Fitting a nanobody to a DUF1450 protein

How can a few protein loops cover a surface where greasy and charged side chains sit next to each other? Burying the greasy ones is usually favorable, but burying a charge without a partner is costly. That was the problem posed by the DUF1450 domain-containing protein of Thermanaerosceptrum fracticalcis, where the site ran from a helical face across to nearby strands and loops.

Target sequence: MGVRGMVVMEKITVEMCVGTSCHLYGALDLAQVIEEVNMKYPERLEIISRTCLGKCGKGPNVLLAGKLLERITPEELRNEIIQLLRKKEKENESR

Starting binder, a 119-residue nanobody (VHH): QVQLVESGGGLVQAGGSLRLSCAASGSIFSFSFRGWYRQAPGKQRELVAAIIGGIITYYADSVKGRFTISRDNAKNTVYLQMNSLKPGDTAVYYCNLLERRDRKEYDYWGQGTQVTVSS

Predicted structure:
């Protein structure tokens, strides 16, 4: 077990809105993206489901590391998560 | 096509436990949503717990820490373990499963099972 195995990497919080039936269907597509990223980067995401994120719109919403992403598409969400993971990784390498 | 068979409801004293089961009959399917709703007299139906996709779970604030949703894919069954029951949990509980197949979405509902929590 290496040194990286003993140090818990800072997790990125992903909070997903599960609203009405229309929002739920959008949430299913986003859930698939989150699961795919979680499989590729295990132990890097903290996934939370909620019925309201405080600023409900008609589209699916996500709080990513505290930032509200309204009406986000699956591909936009994937890119945002990957970019944030890479940023965190570079910050750790500088230490 | 798909029939849902709910079981496990009944009368229980406050502080007690019940486990609801919802078995889907028919061809084996991959469900993209598995959930439990409840409706008390005079109230709107509310989502209580759900498995969204493969690993993401949801719980209403009123049941968080007391209820646990789980599944057995080999039996096409979803469960709701209800612990530390309160009179306010009294309601008809409905199983809801959503399947995406052939670019269509199929929404299945159980008939409902009564849960009554006495004080």

Residues are numbered sequentially along each chain, without a standard antibody scheme. All structures and outcomes here were computed, and none was confirmed by experiment.

At the start, the binder's CDR2 loop lay against target M16, V18, E35 and the stretch around S49. CDR1 reached target L24, while CDR3 met target Y25 and D29. A script chose the swaps, and each step was compared with the baseline, the best design up to that point.

Step 1. Once I56L was introduced in CDR2, the binder was predicted to hold the target more loosely. The original isoleucine nestled among target M16, A31, I34 and I47, whereas the leucine variant could not be placed on the target with confidence. The two side chains are the same size but branch at different carbons, so this hydrophobic patch probably cared about shape. The baseline kept I56.

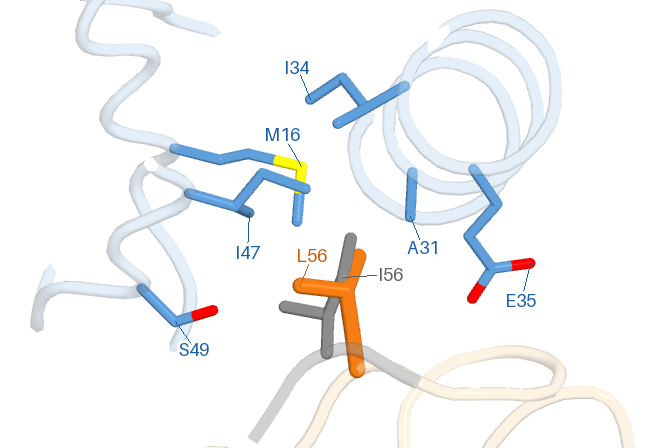
I56L beside target M16, A31, I34 and I47, with the old side chain in gray, the new one in orange and target residues in blue. Throughout, dashed lines are the polar contacts of just the one model drawn; the text follows the consensus of the predictions, so the two can differ.

Step 2. The predicted interaction between the target and the Y58V variant was essentially unaffected. At this CDR2 position, valine touched the same target residues as tyrosine had: V18, S49, R50 and T51. Nearby, binder I56 traded contact with target M16 for E35. A small hydrophobic group apparently sufficed at 58, but with nothing gained, tyrosine stayed.

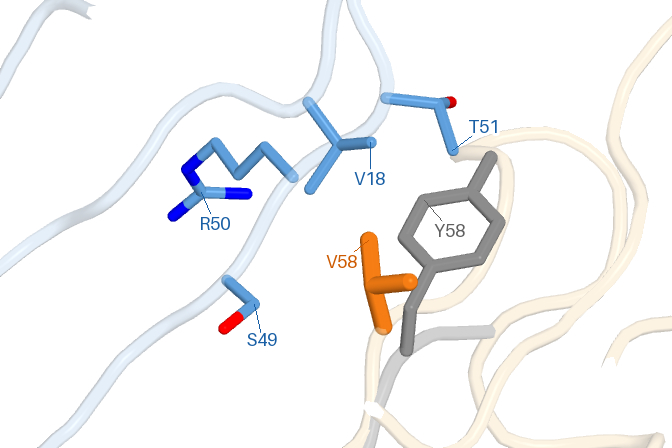
Y58V with target V18, S49, R50 and T51.

Step 3. With R100Q in CDR3, the binder's computed affinity fell. Arginine had formed a salt bridge with target D29, and the glutamine variant yielded no reliable binding geometry. Glutamine can donate hydrogen bonds but is shorter and uncharged, which suggested that the ion pair mattered. R100 was retained.

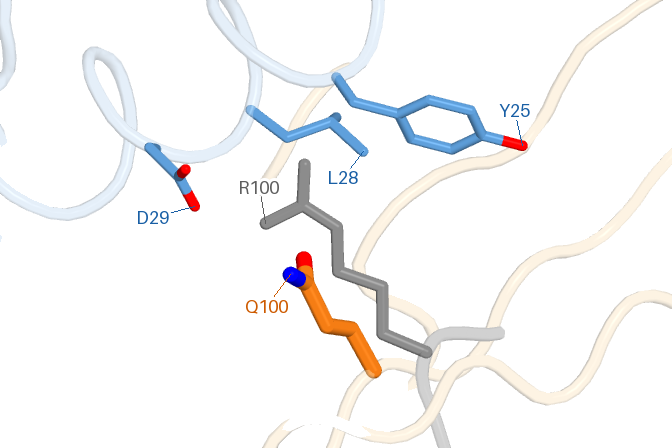
R100Q with target Y25, L28 and D29.

Step 4. Y58S in CDR2 was evaluated together with L98W and E105I in CDR3. This binder was predicted to bind more weakly than the baseline. Previously, Y58 had covered target V18 and S49 through T51, while L98 and E105 both leaned on target Y25. The variant's placement was too uncertain to read new contacts from. Serine may have offered too little surface, or tryptophan too much, but no single swap could be blamed, and none was kept.

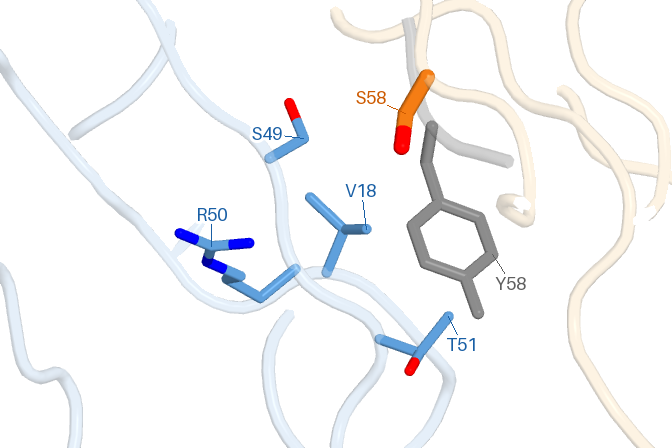
Y58S, one of this step's swaps, with target V18, S49, R50 and T51.

Step 5. Once S32R and F33V in CDR1 and I55V in CDR2 were combined, the binder was expected to bind far more loosely. In the baseline, S32 only grazed target L28, F33 rested on target L24, and I55 lay against target E35 while hydrogen bonding to it through the backbone. No dependable arrangement emerged for the variant. Shrinking two hydrophobic side chains and adding a charge near a leucine were all plausible costs, which this step could not separate. All three swaps were dropped.

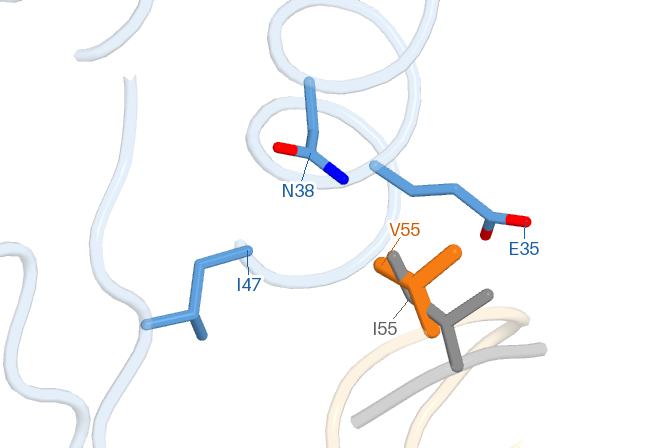
I55V, one of this step's swaps, with target E35, N38 and I47.

Step 6. The modelled interaction was about the same for the T57S variant. This CDR2 residue hydrogen bonded to target S49 through its backbone, both before and after, which likely explained why losing a methyl group mattered so little. Binder Y58 picked up a hydrogen bond to target T51 without evident benefit, and T57 remained.

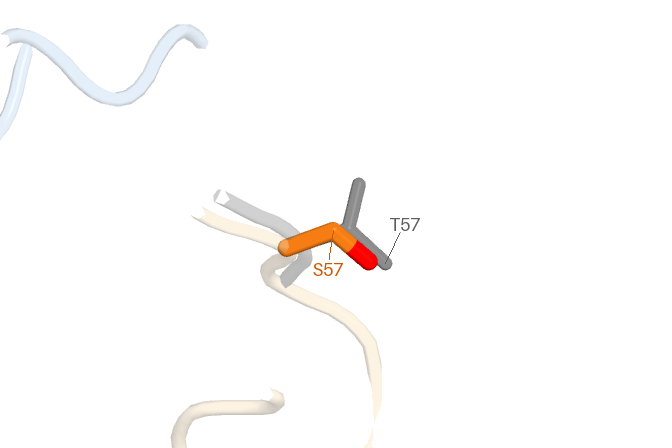
T57S, with no target residue close enough to be drawn.

Step 7. Through E105F in CDR3, the binder's predicted affinity rose. Glutamate had lain against target Y25, and phenylalanine kept that contact while extending to L28. In CDR1, binder F31 also settled against target L28, A31 and Q32. An aromatic ring plausibly suited the tyrosine and leucine better than a carboxylate did, especially with the acidic target D29 close by. E105F entered the baseline.

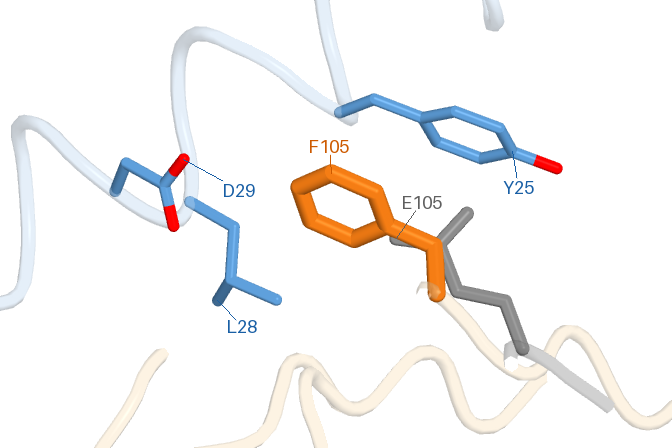
E105F with target Y25, L28 and D29.

Step 8. Next came L98I in CDR3, and this binder was predicted to bind more strongly than the baseline. Leucine had touched target L24, Y25 and L28, while isoleucine kept only L24 and Y25. Elsewhere, binder L47 reached target G19, I52 met V18 and F105 met D29. Binder I55 lost contact with target N38, and I56 lost a backbone hydrogen bond to E35. The local contacts did not explain the gain, though the new branching may have let the whole binder sit better. L98I was carried forward.

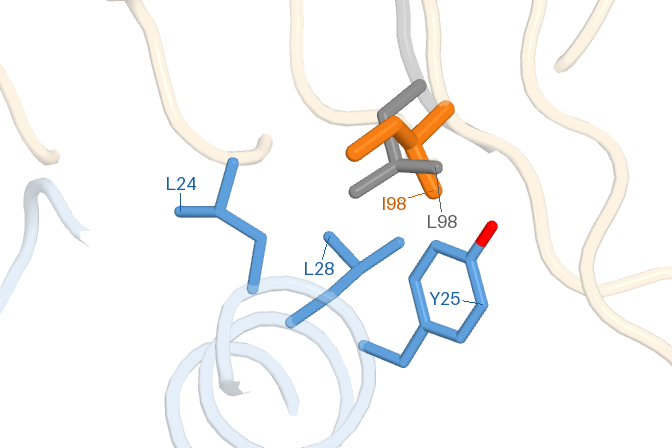
L98I with target L24, Y25 and L28.

Step 9. Once D107Y was made in CDR3, the binder was predicted to grip the target far more loosely. Yet tyrosine, like the aspartate before it, both touched target Y25 and hydrogen bonded to it. Binder F31 left target L28, A31 and Q32, while F33 gained L28. The bulky ring may have been awkward here, but the contacts gave no clear account of so large a drop. D107 stayed.

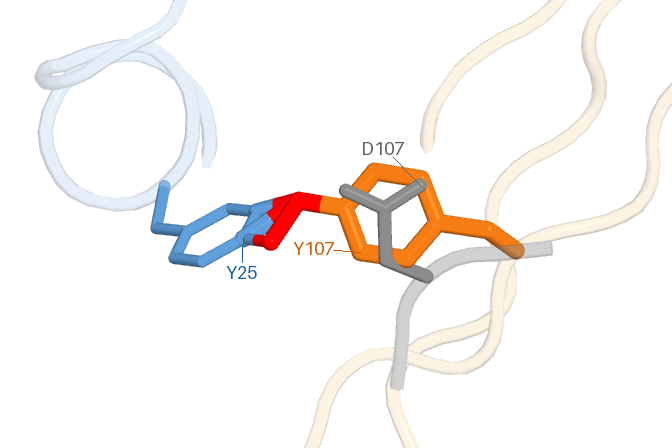
D107Y with target Y25.

Step 10. The computed interaction was little changed in the Y58F variant. In the current baseline, this CDR2 tyrosine rested on target V18 and T51, and phenylalanine kept both while adding G19. The hydroxyl therefore seemed dispensable, in line with the earlier tolerance of valine. The swap was not adopted.

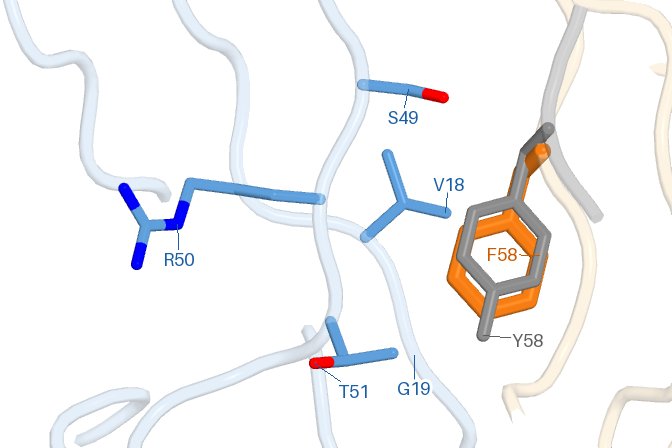
Y58F with target V18, G19, S49, R50 and T51.

Step 11. With S32N in CDR1, predicted affinity held steady. Both small polar residues merely brushed target L28. Binder F31 again withdrew from target L28, A31 and Q32 as F33 moved onto L28. Since that rearrangement came at no apparent cost here, it was unlikely by itself to explain the drop in step 9. The baseline was unchanged.

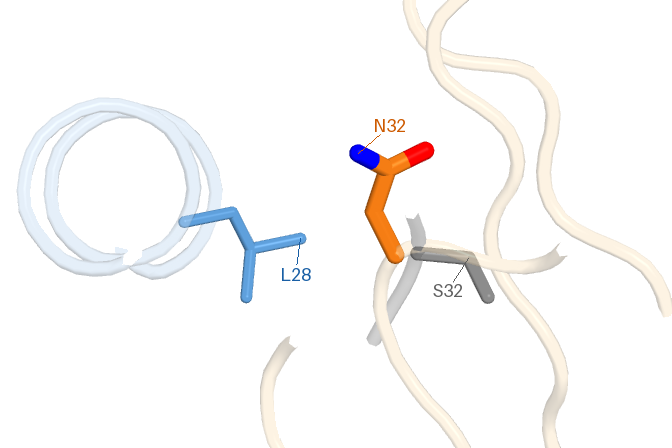
S32N with target L28.

Step 12. F105Y was evaluated in CDR3, and this binder was expected to bind about as strongly as the baseline. Either ring lay against target Y25 and D29. Tyrosine added a hydrogen bond to D29, while binder D107 lost its close packing with Y25. A hydrogen bond near the surface often does little more than replace one to water, so the ring was probably what counted. F105 was kept.

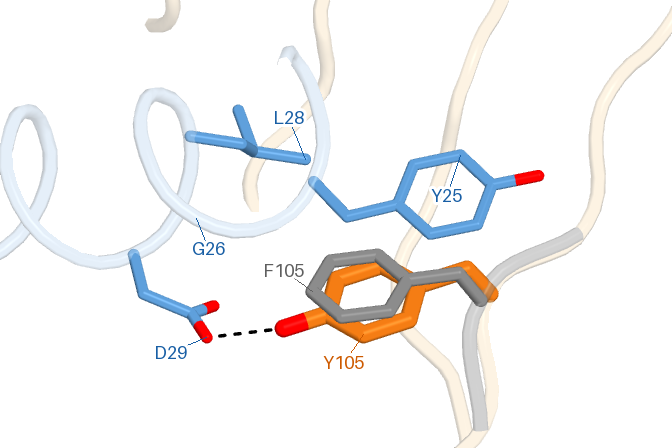
F105Y with target Y25, G26, L28 and D29.

Step 13. When Y58V was tried on the updated baseline, the binder was predicted to hold the target much as before. Valine retained the tyrosine's contacts with target V18 and T51 and added S49 and R50. Binder L47 gained target V18, and F33 replaced F31 against L28. However, binder T57 lost its backbone bond to S49, and R100 lay less snugly against D29. These shifts apparently balanced out, and Y58 stayed.

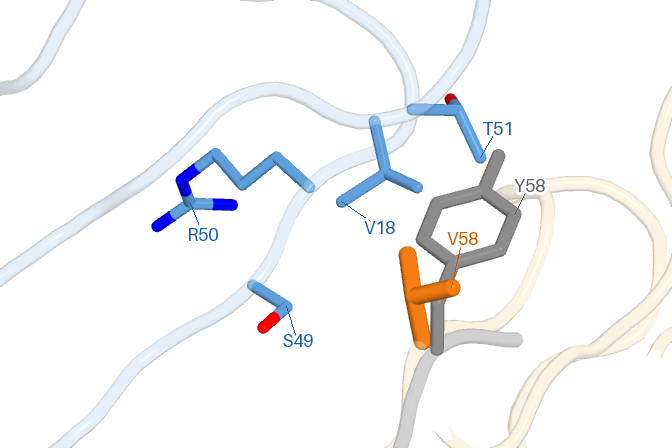
Y58V with target V18, S49, R50 and T51.

Step 14. The predicted interaction benefited when S32N in CDR1 was combined with G53I and G54R in CDR2. G53 had hardly reached target E35, but isoleucine lay against A31, Q32 and E35 on the helix. R54 preserved the glycine's backbone hydrogen bond to E35 and added a salt bridge to it. N32 only skimmed target L28 and Q32, while binder F31 released L28, A31 and Q32, and F33 gained L28. Because S32N alone had been neutral, the gain probably came from the CDR2 pair, though packing and charge could not be credited separately. All three swaps joined the baseline.

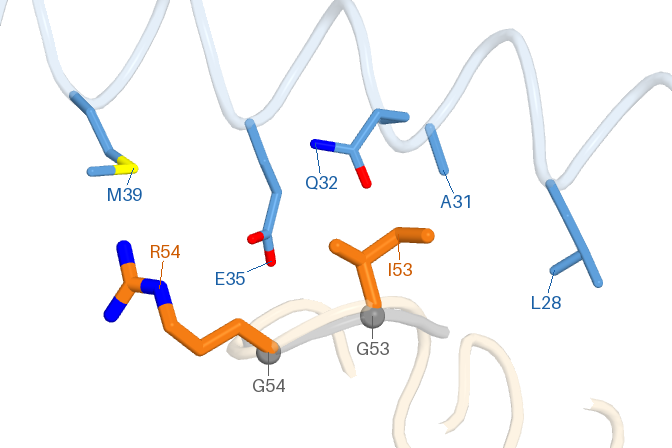
G53I and G54R with target L28, A31, Q32, E35 and M39.

Step 15. Through D107R the binder reversed a charge in CDR3, and its computed affinity held about level. Aspartate had touched and hydrogen bonded to target Y25, whereas arginine made only glancing contact with L24 and Y25. Neither the negative charge nor that bond seemed essential. A flexible arginine could perhaps swing aside where the rigid ring of step 9 could not. D107 remained.

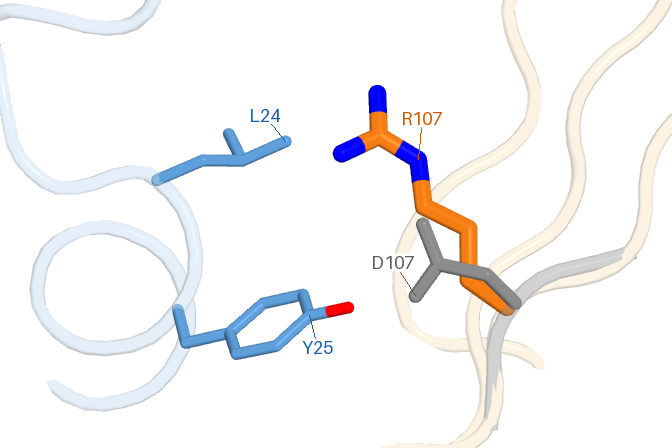
D107R with target L24 and Y25.

Step 16. I98Y was evaluated in CDR3, and this binder was predicted to bind more weakly than the baseline. Isoleucine had by now been touching target L24, Y25 and L28, but tyrosine met H23 and L28. Binder F33 shifted from target L24 to H23, and F105 lost Y25 and D29. New hydrogen bonds from binder Y37 to target T20 did not make up the difference. The larger ring probably pushed the surrounding hydrophobic cluster out of register, and I98 was retained.

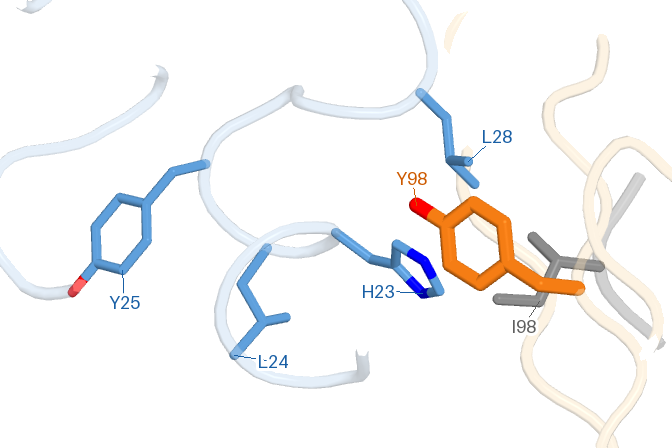
I98Y with target H23, L24, Y25 and L28.

The best design overall was the one from step 14, carrying S32N, G53I, G54R, L98I and E105F. It was predicted to bind far better than the starting nanobody, with moderate confidence in its modelled interface.

Final sequence: QVQLVESGGGLVQAGGSLRLSCAASGSIFSFNFRGWYRQAPGKQRELVAAIIIRIITYYADSVKGRFTISRDNAKNTVYLQMNSLKPGDTAVYYCNLIERRDRKFYDYWGQGTQVTVSS

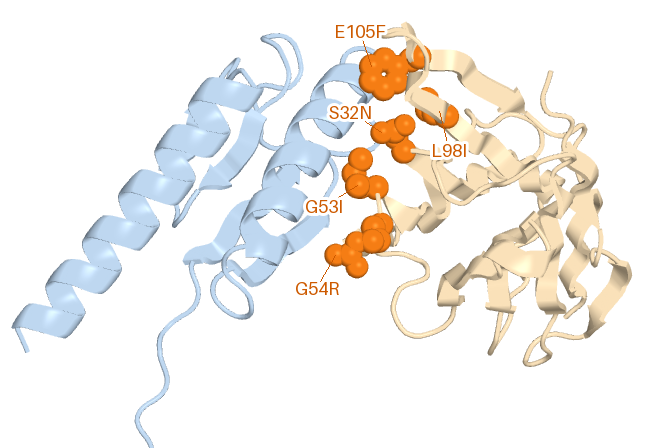
The final complex, with the target in pale blue, the binder in pale orange and side chains that differ from the start as orange spheres.

For this target, the predictions favored well-fitted hydrophobic contacts flanked by positive charges. Target L24, Y25 and L28 were covered by binder F33, a compact isoleucine at 98 and an aromatic ring at 105, where phenylalanine and tyrosine served about equally. At the patch around target M16 and I47, binder position 56 preferred isoleucine. The acidic residues were best met by arginines: R100 for target D29, and R54 for target E35, the latter tested only alongside I53 against the helix.

Binder 54, 55 and 57 contributed backbone hydrogen bonds to target E35 and S49. There was room for variation at binder 58, which accepted tyrosine, phenylalanine or valine, and at 32 and 57, which tolerated small polar alternatives. The predictions argued against leucine at 56, a neutral glutamine at 100, and tyrosine at 98 or especially 107. They also gave little reason to chase extra hydrogen bonds, particularly at the expense of the packing around target L24 and Y25.